Interviewer: The target is an ArsR family transcriptional regulator from Bacillota, possibly just one domain of it.

Target sequence: MWRNIGGVSVKKTLAITKALADENRLRIIMMVKDREACVCQIVEVIGNAPSTVSKHLSILKAAGLLDSYKQGRWIYYHRPARPSTAVEMALNFVFDSLKDSEVIAQDRLVGKVVCEQDPEELTKWQRER

Starting antibody Fv: VH: QVQLQHSGGGLEQPGGSLRISCAASGFTLSKSIVSWVRQAPGKGLQWVSTITNRGGTKHYADSVRGRFTVSRDTSKNMVYLQMNSLRVEDTALYYCVKALVYDLFWGQGTLVTVSS VL: DIQMTQSPATLSVSPGETVTLSCRASQSLDGGAAWYRHKAGQAPMILVSGYSNRASGAPARFSGSGYGTEFTLTITSLQSEDFAVYYCLQYGDTYLTFGQGTKVEVK

Modelled complex:
């Protein structure tokens, strides 16, 4: 009956919990809850180097906690449209647990400015400062 | 390079209407956040209105909501501020301002005078 | 709307002095705060963003500190071009809010 329960295994569940065990990855999850973002936008909000942000995104995507699509030369990350039951429960836990966090409120304020910017202009600005 | 050229200022009576405009060059208006900011004589800077890049969502300061309308014409790379039901306290130098993260790019401003 | 209150309204000082300008916001701004210098007839110049990040091109004598609802701009060794009006401001995704300004004038 509950063999292959939603495709969840101990290994897949472990990947989810390991992916959640990082402050910056939790911040990224919250950042893309209601919007999509590219690496340059996430870099500006989170403050890590682009390579570090890309590694976080790879870990989160491999765990199914976010998806991406390509538009031109830019890759946009967003919450999964069709998460597994385990991923959905994990995302809801993060969303509910962090909804009143001051760090997330700070990230949201910066994100309001940054995620409205054209990635091409933002990238130039980041290099020139 | 970003440039913002103003036009349309002038003298109007209370209750009148005026449209001011801002021609943008050096950037694509549909991908940008543009705000109107004003400075009354002897006063500080006051935010008036913003039009965003996504869907052109419009926002207004409480003091002008319902009287002013911000709009844009992306084919002409122009931003407009339609000012209706003008009041004496609307007298100011009006700037259009492009925001790039925390950097603001300002035009030279256009003077609007409202007096009887 | 967020209210931004600056103090003092006017500051009379001599060149070479060190001054501190203050700003209080009605709500926490968390990275959305900045300081601008505005000289008559010129566009405002950004000095500090994110409370303490000196803007590219801003002279080293400008520094910011603080967070949340209270923050400051410090100008060490005032130069002649520093006699101007200074604004604190906050950014949002939809609007800008300015303090009323602090006029720094020569004594």
């Amino acid at each position: 009956m509950w063999r292959n329960i939603g495709g969840v295994s101990v290994k897949k569940t472990l990947a989810i919990t390991k992916a959640l065990a990082d402050e910056n990855r939790l911040r990224i999850i919250m950042m893309v809850k209601d919007r999509e973002a590219c690496v340059c936008q996430i870099v500006e909000v989170i403050g890590n180097a682009p390579s570090t942000v890309s590694k976080h995104l790879s870990i989160l995507k491999a765990a199914g906690l976010l998806d991406s699509y390509k538009q031109g030369r830019w890759i946009y990350y967003h919450r999964p449209a069709r998460p597994s039951t385990a991923v959905e429960m994990a995302l809801n836990f993060v969303f509910d647990s962090l909804k009143d966090s001051e760090v997330i409120a700070q990230d949201r304020l910066v994100g309001k400015v940054v995620c409205e910017q054209d990635p091409e202009e933002l990238t130039k600005w980041q290099r020139e400062r | 390079q970003v440039q913002l050229q103003h036009s349309g200022g002038g003298l109007e009576q209370p209750g009148g209407s005026l449209r001011i405009s801002c021609a943008a060059s050096g950037f694509t208006l549909s991908k940008s956040i543009v705000s109107w900011v004003r400075q009354a004589p002897g006063k500080g800077l006051q935010w008036v209105s913003t039009i965003t890049n996504r869907g052109g969502t419009k926002h207004y300061a409480d003091s002008v909501r319902g009287r002013f309308t911000v709009s844009r014409d992306t084919s002409k790379n122009m931003v407009y501020l339609q000012m209706n039901s003008l009041r004496v306290e609307d007298t100011a130098l009006y700037y259009c301002v492009k925001a790039l993260v925390y950097d603001l790019f300002w035009g030279q401003g256009t003077l609007v005078t409202v007096s009887s | 709307d967020i209210q931004m209150t600056q103090s003092p309204a006017t500051l009379s000082v001599s060149p070479g002095e060190t001054v501190t300008l203050s700003c209080r916001a009605s709500q926490s701004l968390d990275g959305g705060a900045a300081w601008y210098r505005h000289k008559a007839g010129q566009a405002p110049m950004i000095l500090v963003s994110g409370y303490s990040n000196r803007a590219s091109g801003a002279p080293a004598r400008f520094s910011g500190s603080g967070y949340g609802t209270e923050f400051t701009l410090t100008i060490t060794s005032l130069q002649s071009e520093d006699f101007a009006v200074y604004y604190c401001l906050q950014y949002g995704d939809t609007y800008l809010t300015f303090g009323q300004g602090t006029k720094v004038e020569v004594k």

Where is the site?

Designer: It lies mainly along the target's helices and connecting loop from Q106 to W125, with E36, E44, Y69, Q71 and Y76 alongside. Binder residues carry HC or LC for heavy or light chain, numbered sequentially along each; the rest are the target's. Every structure and binding change here is a computed prediction, not an observation.

Interviewer: Each candidate is compared with the baseline, the best design so far. What does HC N53->R do in CDR-H2?

Designer: The starting design has no reliable placement on the target, so the asparagine has no known partner. The candidate is predicted to bind worse. It remains unplaced, leaving no contacts to explain why.

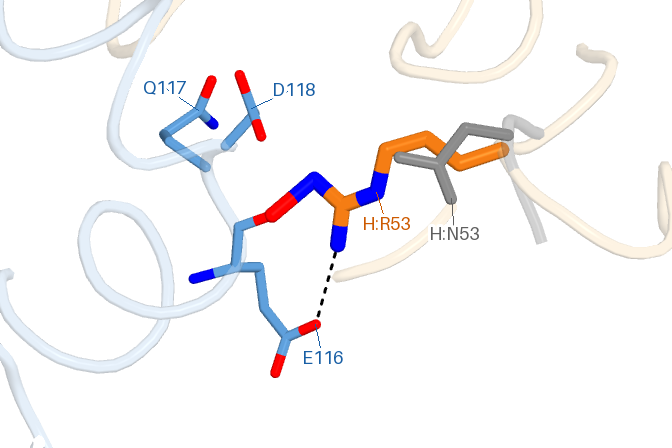
HC N53->R near E116, Q117 and D118, with the old side chain gray, the new one orange and target residues blue. Throughout, dashed lines are the polar contacts of just the one model drawn; the text goes by what most predictions agree on, which may be fewer bonds.

Interviewer: What about LC D30->E, in CDR-L1?

Designer: The aspartate has no established contacts, and the candidate scores about level with the baseline. Glutamate keeps the charge and adds reach, but the pose stays uncertain.

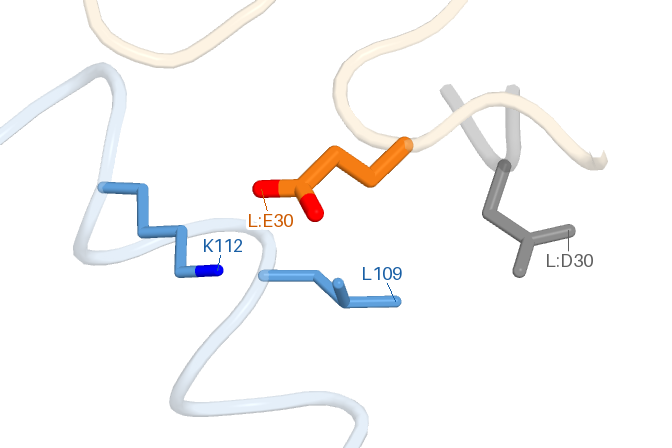
LC D30->E beside L109 and K112.

Interviewer: And LC D30->S?

Designer: From the same unplaced aspartate, predicted binding is essentially unchanged. The small, neutral serine grazes L109, apparently too lightly to matter.

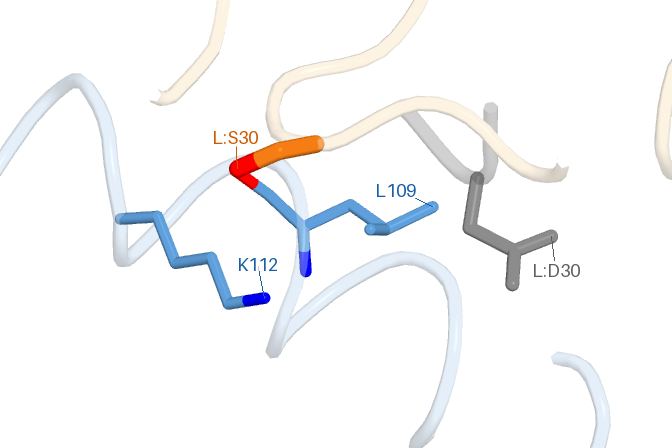
LC D30->S beside L109 and K112.

Interviewer: How does HC V101->L + LC D93->A fare?

Designer: These sit in CDR-H3 and CDR-L3, neither with a defined partner. The predicted effect is neutral. The model still cannot settle on a pose, and the pair says little about either substitution alone.

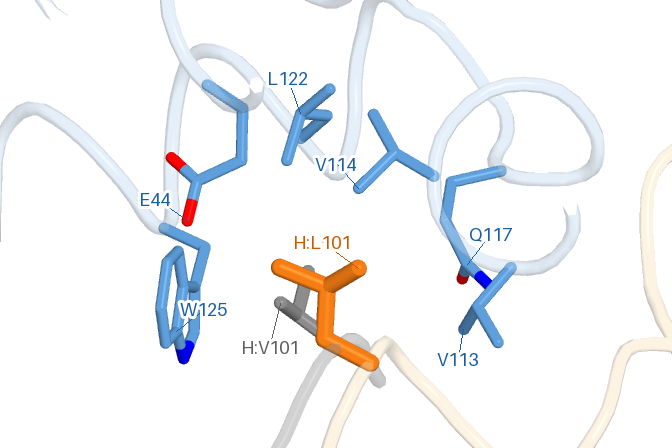
HC V101->L among E44, V113, V114, Q117, L122 and W125.

Interviewer: What happens with HC Y102->H?

Designer: This CDR-H3 tyrosine has no dependable contacts in the baseline, and the candidate scores below it. Histidine offers a smaller, more polar ring, but with no trustworthy pose the cause is unclear.

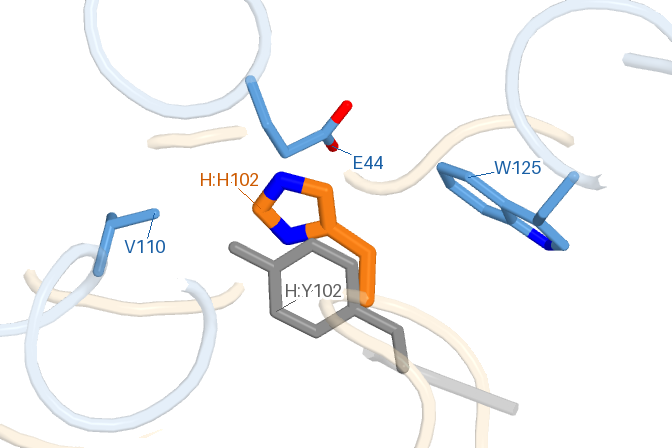
HC Y102->H near E44, V110 and W125.

Interviewer: And HC K58->Q, in CDR-H2?

Designer: The lysine has no known partner, and predicted binding stays about the same. Removing its charge leaves the placement unresolved, so the starting design remains the baseline.

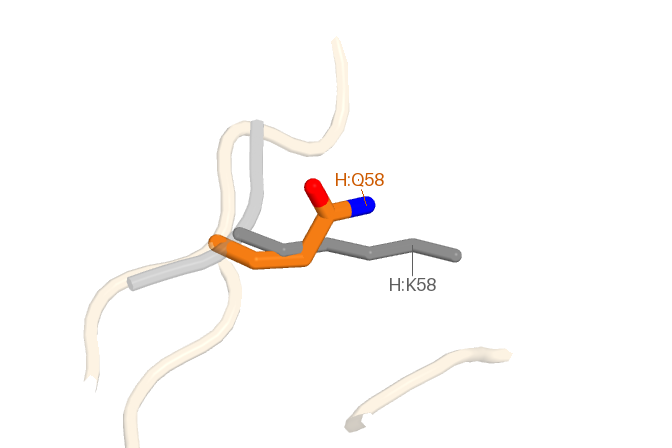
HC K58->Q, with no target residue close enough to draw.

Interviewer: What about HC A99->I + HC L100->F?

Designer: Neither of these CDR-H3 neighbours has a settled contact beforehand. The candidate is predicted to bind better and becomes the baseline. There is now a defined pose: the backbone of HC I99 hydrogen-bonds to Q117, and HC F100 rests against Q117, E121, L122 and W125. A flat, nonpolar ring plausibly suits the leucine and tryptophan there, though the two substitutions share the credit.

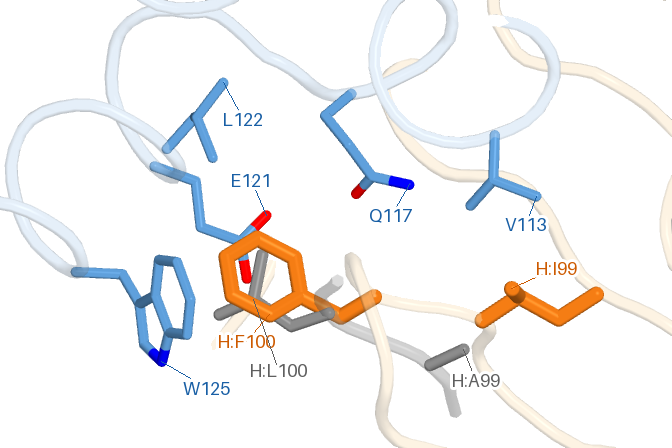
HC A99->I + HC L100->F with V113, Q117, E121, L122 and W125.

Interviewer: What does HC K31->S do?

Designer: In CDR-H1, that lysine lies against D118. With serine, the design is predicted to bind far more weakly, and the pose becomes unreliable. A long, positive side chain probably complements this acidic stretch in a way that short, neutral serine cannot.

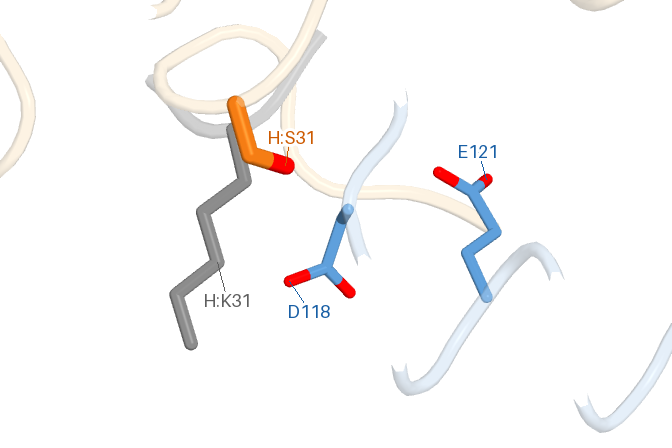
HC K31->S near D118 and E121.

Interviewer: And HC I99->L?

Designer: The isoleucine holds Q117 through its backbone. The swap makes no real difference to the prediction, so isoleucine stays. Leucine only brushes Q117, while HC K31 gains a backbone-to-backbone hydrogen bond with D118, which may compensate.

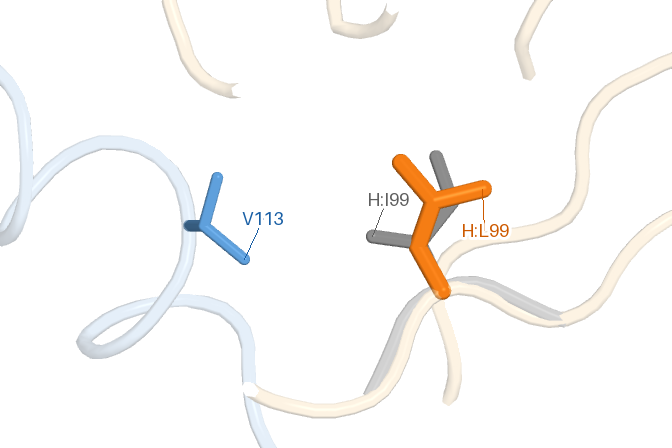
HC I99->L near V113.

Interviewer: What does HC N53->R do on this baseline?

Designer: Here the asparagine hydrogen-bonds to the backbone of E116. The predicted effect is strongly negative, and the binder loses its defined placement. Arginine might seem a match for an acidic loop, but it is probably too long to replace a compact amide reaching the main chain.

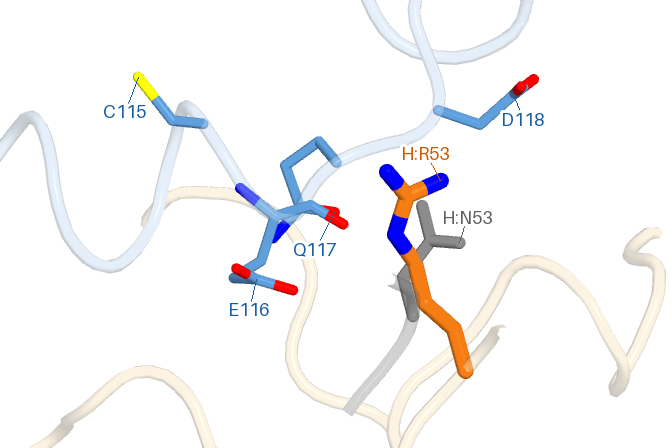
HC N53->R beside C115, E116, Q117 and D118.

Interviewer: How about HC N53->K + LC G50->Q?

Designer: The asparagine has that same bond to E116, and the CDR-L2 glycine just skims Q106. Together they score below the baseline. HC K53 leans on E116 without the hydrogen bond, and LC Q50 lightly touches V110. Backbone hydrogen bonds from HC R54 to E116 and HC I99 to Q117 disappear, although HC V101 gains one to Q117. This fits a long side chain disturbing CDR-H2, but the glutamine could also contribute.

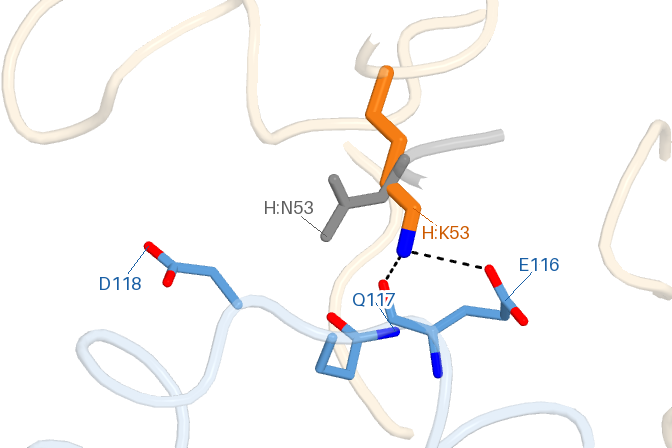
HC N53->K beside E116, Q117 and D118.

Interviewer: And HC T52->V + HC F100->Y?

Designer: The CDR-H2 threonine is in faint contact with E116, and the phenylalanine sits against Q117, E121, L122 and W125. This candidate is predicted to bind much worse, with no dependable pose. One substitution removes a hydroxyl beside a glutamate, and the other adds one near nonpolar side chains. Either could be responsible.

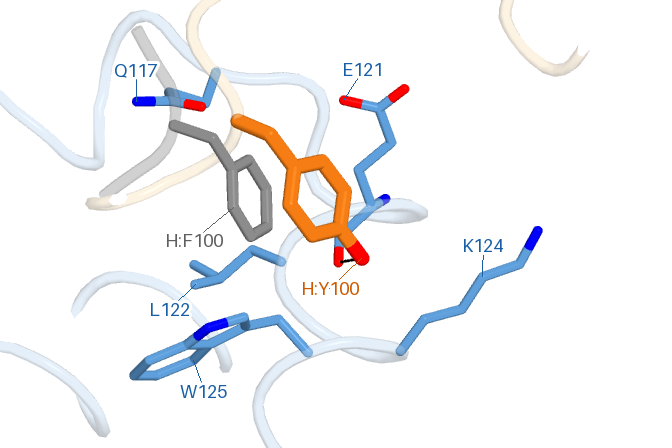
HC F100->Y among Q117, E121, L122, K124 and W125.

Interviewer: What about HC F100->H alone?

Designer: It replaces the same ring against L122, W125 and their neighbours. The design scores far below the baseline and can no longer be placed reliably. This isolates the position, suggesting that the patch needs phenylalanine's nonpolar surface and not just any aromatic ring.

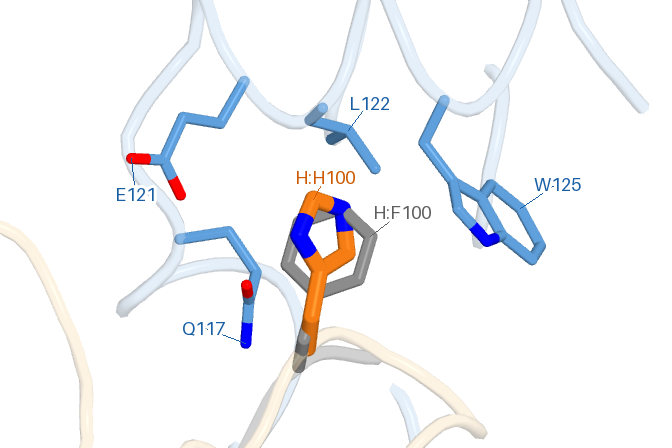
HC F100->H among Q117, E121, L122 and W125.

Interviewer: What does LC D93->A do by itself?

Designer: The aspartate forms a salt bridge with K112. The candidate is predicted to bind far more tightly and becomes the baseline. Alanine nestles against K112 and V113, LC D30 now meets L109 and V113, and the backbone of HC T28 hydrogen-bonds to E121, while LC Y91 loses its contact with V113. A small nonpolar group probably lets the binder seat better on the helix, outweighing the salt bridge. Its earlier neutral showing came with HC V101->L and without a defined pose, so context seems to matter.

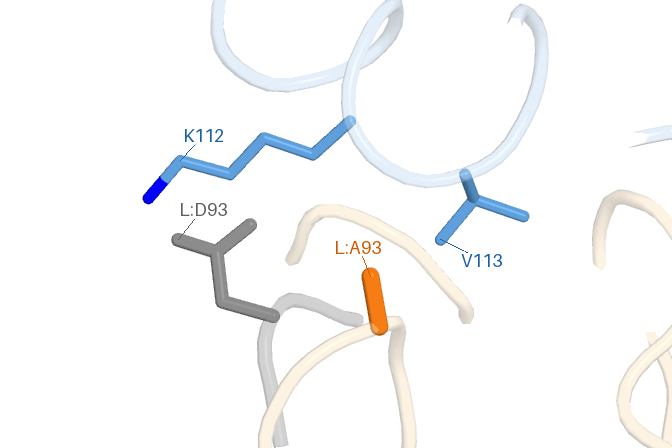
LC D93->A beside K112 and V113.

Interviewer: And LC L29->V?

Designer: This CDR-L1 leucine has only a glancing contact with L109. Predicted binding is much weaker with valine, which keeps no stable contact with the target. LC D30 loses its hold on L109 and V113, and the HC T28 bond to E121 goes too. The leucine may shape the loop that positions its neighbour.

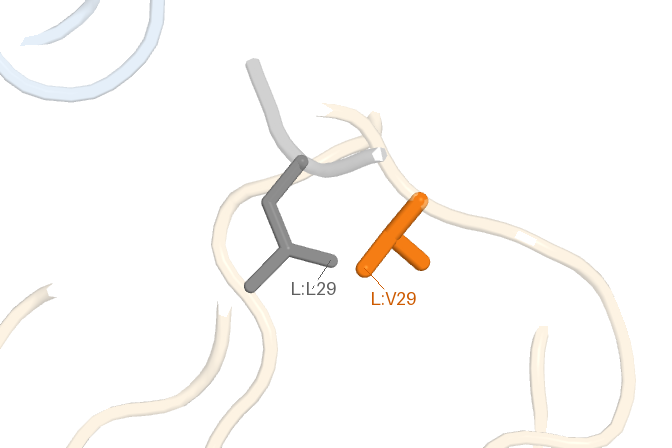
LC L29->V, with no target residue close enough to draw.

Interviewer: What about LC D30->A?

Designer: The aspartate now lies against L109, K112 and V113. The predicted effect is negative. Alanine reaches only L109, probably giving up both contact area and a favorable charge near K112. Glutamate and serine were tolerated here, but on a baseline with no settled interface.

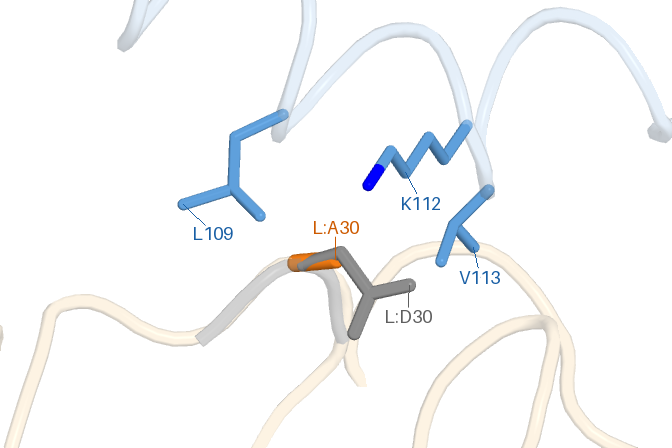
LC D30->A beside L109, K112 and V113.

Interviewer: Which design comes out best overall?

Designer: The one carrying HC A99->I + HC L100->F + LC D93->A. It is predicted to bind far better than the start, with a confidently modelled interface.

Final design: VH: QVQLQHSGGGLEQPGGSLRISCAASGFTLSKSIVSWVRQAPGKGLQWVSTITNRGGTKHYADSVRGRFTVSRDTSKNMVYLQMNSLRVEDTALYYCVKIFVYDLFWGQGTLVTVSS VL: DIQMTQSPATLSVSPGETVTLSCRASQSLDGGAAWYRHKAGQAPMILVSGYSNRASGAPARFSGSGYGTEFTLTITSLQSEDFAVYYCLQYGATYLTFGQGTKVEVK

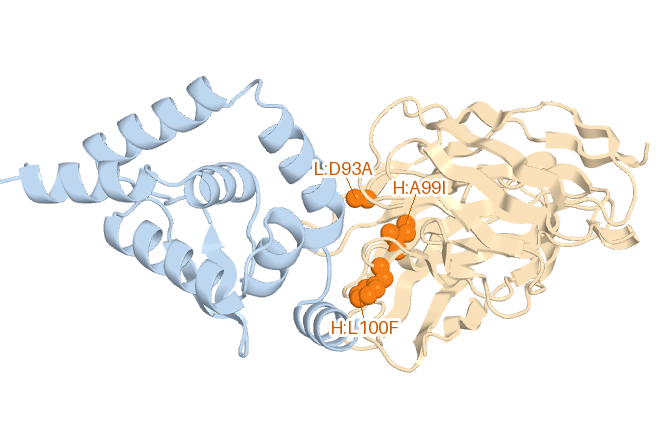
The whole final complex, with the target pale blue, the binder pale orange and side chains that differ from the start as orange spheres.

Interviewer: So what does this target want from a binder?

Designer: The predictions favor a nonpolar aromatic ring at HC F100, against L122 and W125. Beside it, HC V101 meets Q117 and W125, and HC Y102 touches W125 and hydrogen-bonds to E44. HC position 99 accepts isoleucine or leucine.

Around the acidic residues, they favor a long, positive side chain at HC K31 by D118 and a compact amide at HC N53 for the backbone of E116. The model also shows salt bridges from HC K98 to E121 and HC R54 to E36, with that arginine hydrogen-bonding to Y69 and Q71, though neither position is varied here.

Along the helix bearing L109, K112 and V113, they favor small, uncharged LC A93 and aspartate at LC D30, apparently supported by LC L29. They argue against a more polar ring at HC position 100, long basic side chains at HC position 53, shortening HC K31, LC L29 or LC D30, and keeping aspartate at LC position 93 merely for its salt bridge.